A minibinder against carbon-monoxide dehydrogenase, change by change

The starting design was a 94-residue minibinder, laid along the strands of a carbon-monoxide dehydrogenase chain from the Terrabacteria group. All structures here were modeled, and every effect on binding is an estimate that no experiment has checked.

The target sequence: MRGVRLIPIDEFFVGVKRNCLAPDELIRAVRIPVADGPQQFSKVGTRNAMVIAVCAFALALHPRERTVGTGIGSAAPTPRRAERAEEFLREVLVWESPAPPAEGVVRRFGELVAAAADPIDDVRGTAAYRRHALAVLARRSLTWCWSEYGERLGRAA

The starting binder: GLHEKLNFAVQNVMERFGLAQARRGRVEVLKGDNLEDARERIKEVYDSVADLVIEEFRVPLTDDPDDYVPARAVLSDDGYIVVYFDYSNVDLNN

Predicted starting complex, target first:
Amino acid sequence: MRGVRLIPIDEFFVGVKRNCLAPDELIRAVRIPVADGPQQFSKVGTRNAMVIAVCAFALALHPRERTVGTGIGSAAPTPRRAERAEEFLREVLVWESPAPPAEGVVRRFGELVAAAADPIDDVRGTAAYRRHALAVLARRSLTWCWSEYGERLGRAA
Amino acid sequence: GLHEKLNFAVQNVMERFGLAQARRGRVEVLKGDNLEDARERIKEVYDSVADLVIEEFRVPLTDDPDDYVPARAVLSDDGYIVVYFDYSNVDLNN
Repeated sequence: MRGVRLIPIDEFFVGVKRNCLAPDELIRAVRIPVADGPQQFSKVGTRNAMVIAVCAFALALHPRERTVGTGIGSAAPTPRRAERAEEFLREVLVWESPAPPAEGVVRRFGELVAAAADPIDDVRGTAAYRRHALAVLARRSLTWCWSEYGERLGRAA
Repeated sequence: GLHEKLNFAVQNVMERFGLAQARRGRVEVLKGDNLEDARERIKEVYDSVADLVIEEFRVPLTDDPDDYVPARAVLSDDGYIVVYFDYSNVDLNN
């Protein structure tokens, strides 16, 4: 039967080099909502950004929903979310305040992001190194994104 | 084959437009009478948006820089970046 179907991107991926496509299907397009808040994508690799990254972390703020989105990439066959880290921030961020998040909030966020990367553990690098790198990227991303958000609040006022 | 490579392609598109934001997106999957028919119908759409394109680029299928699909990004009226693929020069069986 001919037709077009829309698949949530999280449901497209089903495993290593596996997706939900039937043998007679192709991807026509990928649809991505335009961001309504600050976002940051950061990688750790060799000194040259042209090399495959050891790990990558993405953060997006969604001010209208008062939520955040995360993505952990480059180290897994499918993109991953740091779901516990997202839930934590949803509980503790004060969207009306331009003040930087407390140091403990930033640190805990980094810990929760690193914890989400446990399935990435293999012999390419130590799991401890990857968790540490992700925690660093997460803390920096949150600090930067929130600073940008605070600046936008000042302009909107 | 190609279907396996499309995981890499989708991940690359997500990273290009913000991995965390892109997770809120969707994949448009087309079924034709066969893969060659699907490719032709996709090409028709790809060509039809030429005047609306905000960005053109190559989406890698593998680590080989010569193994890619051309792509066109269009901004939809309802607030999406829509990235269309062109399979004209892709081996559908490889």

The binder's first and fourth strands paired with the target backbone, mainly along target residues 3 to 7 and 26 to 34. Its first helix lay against target Ile9, Phe12 and Phe13, and the following loop reached toward target Ala58, Thr70 and Pro79. Its second helix covered target Leu26. Each trial was built on, and compared with, the best design so far, which we will call the parent.

Trial 1 combined V82T and F85Y, and predicted binding was essentially unchanged. In the fourth strand, binder Thr82 kept the valine's contact with target Arg31 and added a hydrogen bond to it. Binder Tyr85 still rested on target Ile27 and reached Val30, but lost the backbone hydrogen bond to target Arg28. Gains and losses may have canceled, and the starting design remained the parent.

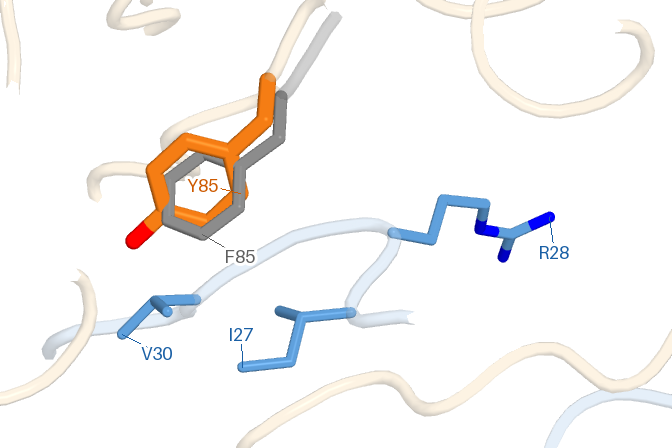
F85Y beside target Ile27, Arg28 and Val30, with the old side chain in gray, the new one in orange and target residues in blue. Each close-up shows one of several predicted models, with close polar atoms joined by dashes; only those that persist from model to model count as bonds in the text.

Trial 2, Q21S, was predicted to be tolerated. The binder's loop glutamine had hydrogen-bonded to the backbone of target Pro33 and Val34 and touched Pro33 and Ala35. The shorter serine gave these up for a hydrogen bond to target Gln39. One polar arrangement apparently served as well as the other, and the parent stood.

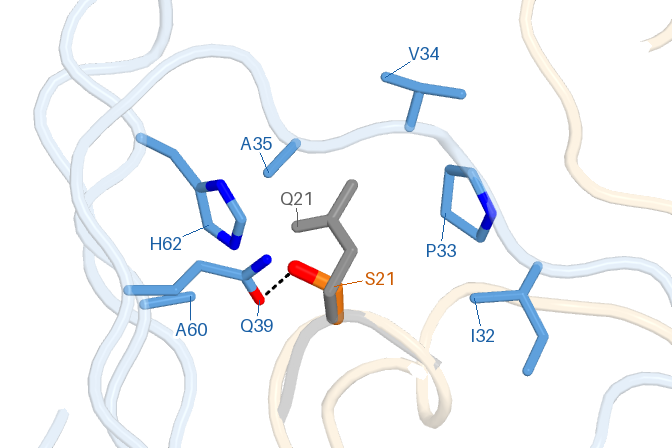
Q21S with target Pro33, Val34, Ala35 and Gln39.

In trial 3, E28Q made little difference to predicted binding. Binder Glu28, in the first strand, had formed salt bridges with target Arg28 and Arg31. Neutral glutamine lost them, but hydrogen-bonded to Arg28 and preserved the backbone pairing, which suggests that the charge was dispensable. The change was not kept.

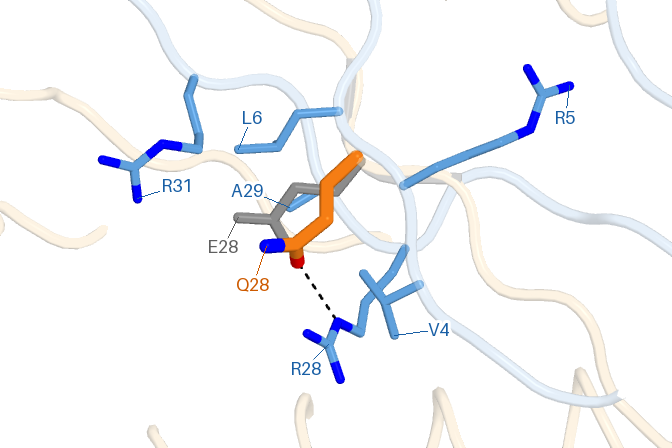
E28Q among target Leu6, Arg28, Ala29 and Arg31.

Trial 4 paired L30F with V83F and was predicted to be neutral. In the first strand, binder Phe30 stayed on target Val4 but traded the leucine's contact with target Arg28 for Arg2 and Gly3. In the fourth, binder Phe83 added contact with target Ile32. The backbone hydrogen bonds at these positions survived, so there seemed to be room for rings, but neither was carried forward.

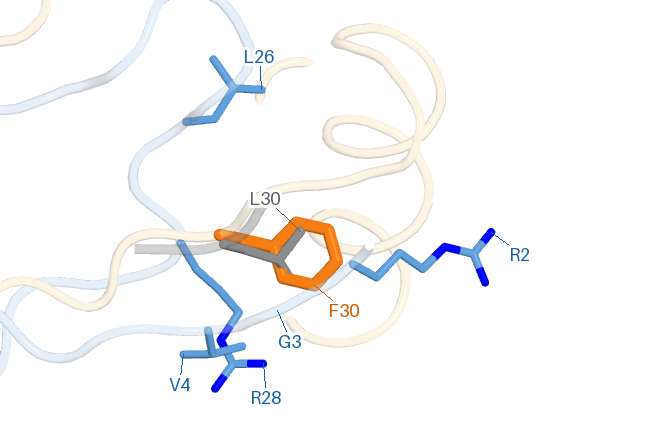
L30F near target Arg2, Gly3, Val4 and Arg28.

With E28D in trial 5, predicted binding again matched the parent's, and the glutamate stayed. The shorter aspartate held the salt bridge to target Arg28 but no longer reached target Arg31. As with glutamine, the strand pairing was intact, and that may matter more here than the side chain.

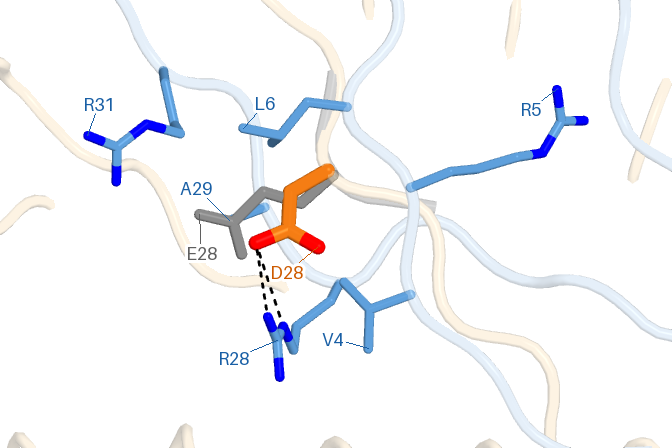
E28D with target Leu6, Arg28, Ala29 and Arg31.

Trial 6 introduced L6M and D37M, which together were predicted to be tolerated. In the first helix, binder Met6 kept the leucine's hydrophobic contact with target Ile27 and extended to Leu21. In the second, binder Met37 lost the aspartate's salt bridge to target Arg2 and found no lasting partner. With no net gain, the parent was retained.

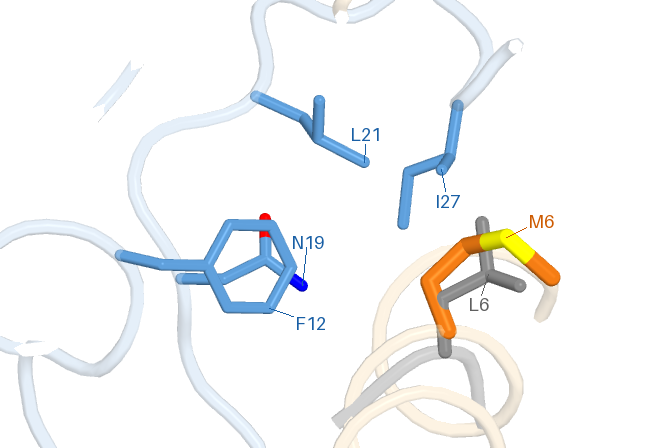
L6M beside target Leu21 and Ile27.

Trial 7, K31R, left predicted binding about where it was. At the end of the binder's first strand, arginine did what lysine had done, forming a salt bridge with target Asp24, touching Met1 and Glu25, and hydrogen-bonding through its backbone to Gly3. The parent kept its lysine.

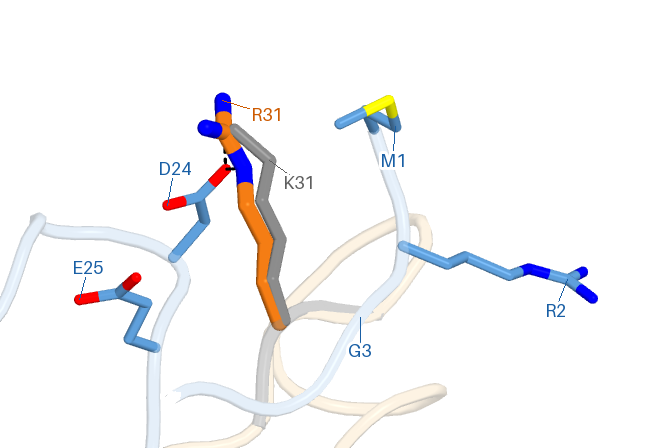
K31R with target Met1, Gly3, Asp24 and Glu25.

Trial 8 joined L30Y to D78E, with no appreciable effect on predicted binding. Binder Tyr30, much like the earlier phenylalanine, left target Arg28 and lay against Gly3 and Val4. In a binder loop, Glu78 kept the aspartate's negative charge but lost its salt bridge to target Arg31. Neither change was adopted.

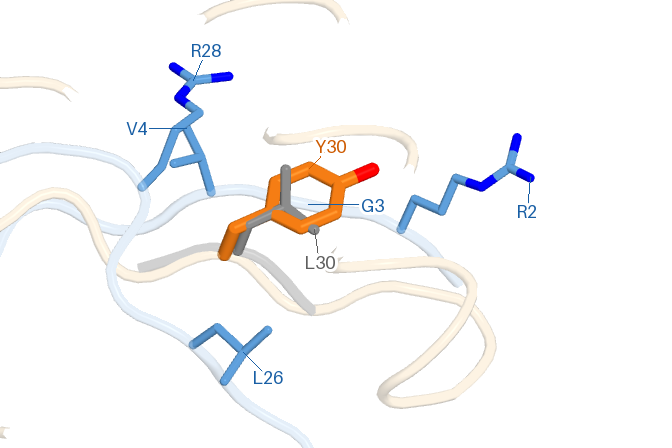
L30Y near target Gly3, Val4, Leu26 and Arg28.

In trial 9, A22G and K31V were predicted to be tolerated, and the parent stayed. The binder's loop alanine had touched target Ile32, whereas glycine only grazed target Ile9 and Asp10. Binder Val31 gave up the salt bridge to target Asp24 but kept the backbone bond to Gly3 and lay against target Met1, Arg2 and Asp24. Once more, a charge pair looked replaceable.

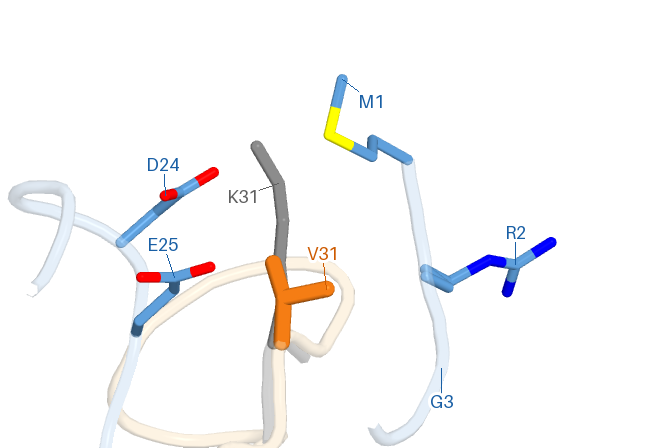
K31V among target Met1, Arg2, Gly3 and Asp24.

Trial 10 was R39H, and predicted binding was much the same. In the binder's second helix, arginine and histidine alike only brushed target Leu26, so there was probably little to gain or lose. The change was set aside.

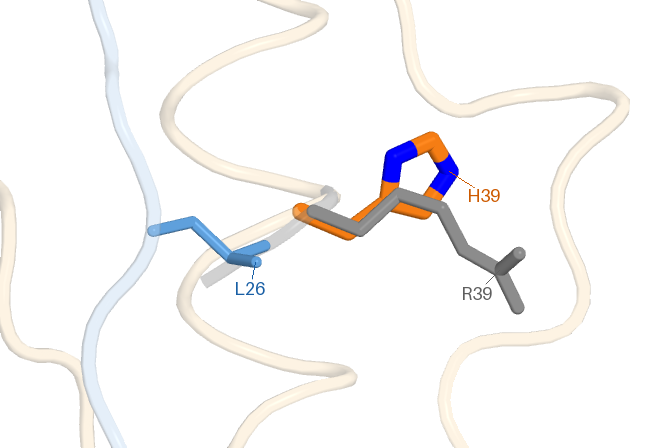
R39H near target Leu26.

Trial 11 combined G25I and D33S, and predicted binding was stronger. Binder Gly25, in the loop just before the first strand, had offered only a backbone hydrogen bond to target Ile9. Isoleucine kept that bond and set a branched hydrophobic side chain against target Ile9 and Ile32. Binder Ser33, in a later loop, lost the aspartate's salt bridge to target Arg2. Elsewhere, backbone bonds appeared from binder Ala20 to target Thr70 and from binder Gly32 to target Asp24, while binder Ala22 left target Ile32. Burying nonpolar surface is a plausible explanation, but neither change was tested alone. Both went into the new parent.

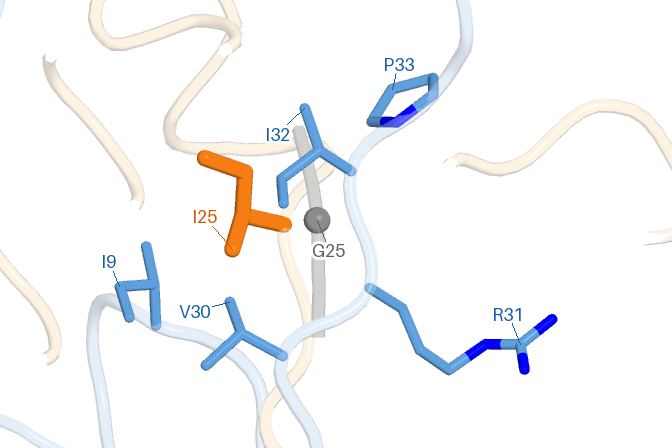
G25I with target Ile9, Val30 and Ile32.

Trial 12, A22M, was predicted to boost binding greatly. In the parent, the alanine in this binder loop scarcely reached target Ile9. Methionine settled against target Ile9, Pro79, Arg80 and Arg81. Its long, flexible, nonpolar side chain probably filled space that alanine had left open, and it may have suited the arginines because their stems are hydrocarbon. This single change was carried forward into the next parent.

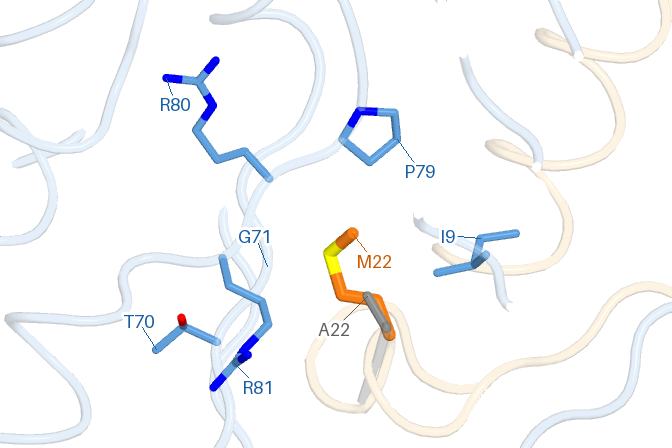
A22M with target Ile9, Pro79, Arg80 and Arg81.

In trial 13, E15R and V27F made predicted binding far weaker. Binder Glu15, in the first helix, had rested on target Phe41, whereas arginine reversed the charge and made only glancing contact with Phe41 and Ser74. In the first strand, binder Val27 had touched target Phe12 and Ile27. Phenylalanine kept Phe12, left Ile27 and pressed against target Ile7, Ile9 and Val30. Meanwhile binder Leu6 lost target Ile27, and binder His3 and Asn7 lost hydrogen bonds to the backbone of target Glu25 and Gly15. The ring may have crowded the helix, but the charge reversal could also be responsible. The parent was kept.

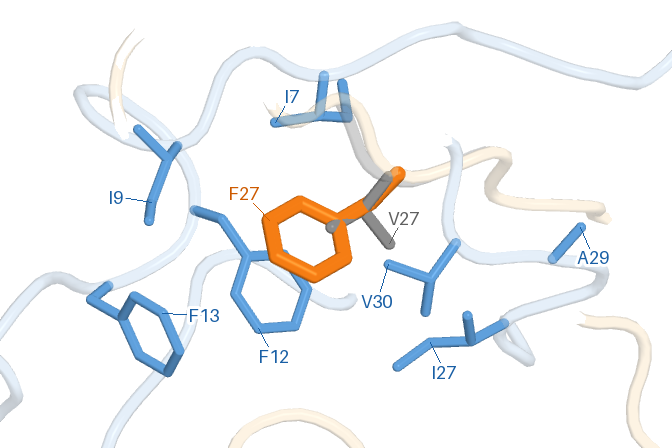
V27F among target Ile7, Ile9, Phe12, Ile27 and Val30.

Trial 14, F17W, was predicted to be tolerated. In the binder's first helix, tryptophan lay on target Ile32 just as phenylalanine had. The larger ring found no new partner, which may be why it offered no advantage, and it was not retained.

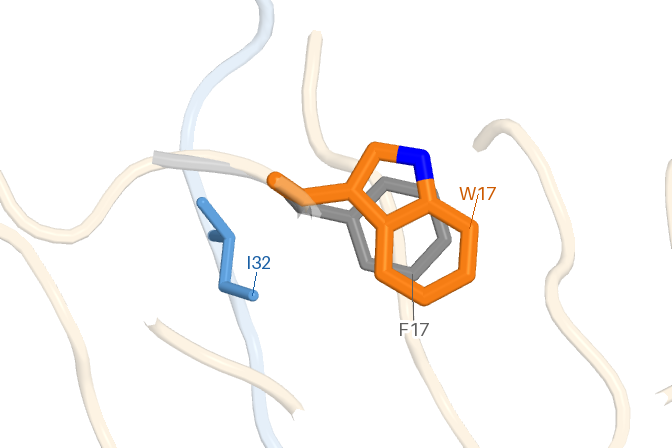
F17W beside target Ile32.

Trial 15, A20Q, was predicted to diminish binding sharply. The binder's loop alanine had sat against target Ala58, Leu59, Ala60 and Thr70. Glutamine kept most of this, including the backbone bond to Thr70, and even added a hydrogen bond to target Gln39, although binder Leu19 lost target Phe41. The contacts do not fully explain so large a drop. Perhaps a longer polar side chain was costly to bury in a snug, mostly nonpolar site. The alanine stayed.

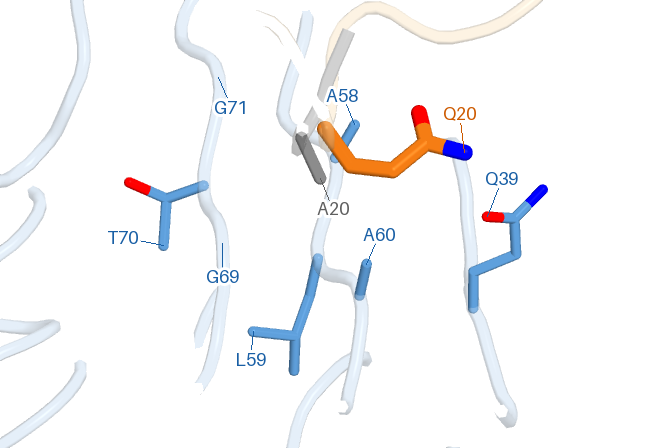
A20Q with target Gln39, Ala58, Leu59, Ala60 and Thr70.

Trial 16 brought together E15R and R24E, and the pair was predicted to be highly damaging. This time binder Arg15 held the glutamate's contact with target Phe41. In the loop, binder Arg24 had touched target Pro33 and His62 and formed a salt bridge with target Glu65. Glutamate kept only Pro33, and its charge may have been repelled by Glu65. Yet E15R was also present in trial 13 and was never tried alone, so it could account for some or all of either loss. The parent stood.

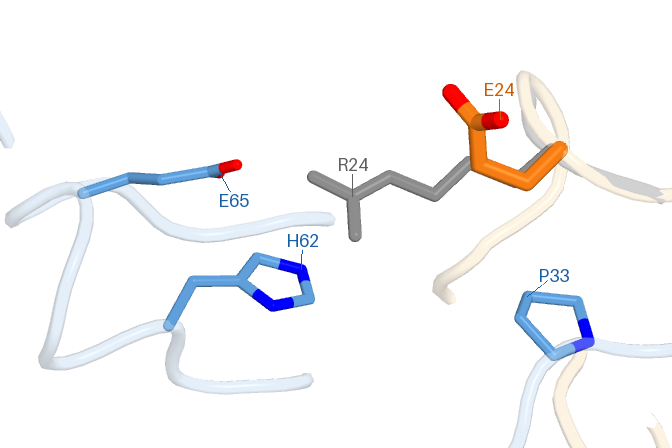
R24E with target Pro33, His62 and Glu65.

The best design overall was therefore the one from trial 12, carrying A22M, G25I and D33S, with a confidently modeled interface and far stronger predicted binding than the start.

Its sequence: GLHEKLNFAVQNVMERFGLAQMRRIRVEVLKGSNLEDARERIKEVYDSVADLVIEEFRVPLTDDPDDYVPARAVLSDDGYIVVYFDYSNVDLNN

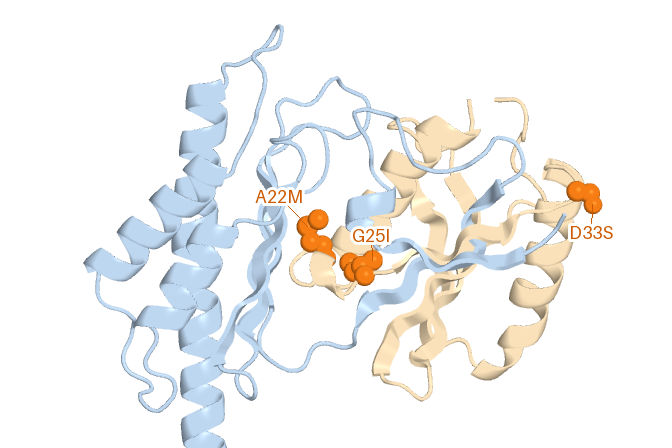
The whole final complex, with the target in pale blue, the binder in pale orange and side chains that differ from the start as orange spheres.

So what does this target want? The predictions favor a binder that keeps its first and fourth strands paired with the target backbone and fills the nonpolar surface around target Ile9. The clearest preference was for a long hydrophobic side chain, methionine, at binder position 22, reaching from target Ile9 to Pro79, Arg80 and Arg81. Isoleucine at binder position 25, against target Ile9 and Ile32, also appears favored, though it arrived together with Ser33. Binder position 20 appears to need something small, like alanine, and position 17 accepted either phenylalanine or tryptophan.

The predictions argue against glutamine at binder position 20. They also favor leaving binder Glu15, Arg24 and Val27 in place, since charge reversals at the first two and a ring at the third figured in large losses, although only in pairs. By contrast, the salt bridges at binder positions 28, 31, 37 and 78 could be given up with little net predicted cost in the variants tried. Extra bulk was not enough in itself: the predictions favored it where a nonpolar side chain could reach target surface that a small residue had left uncovered.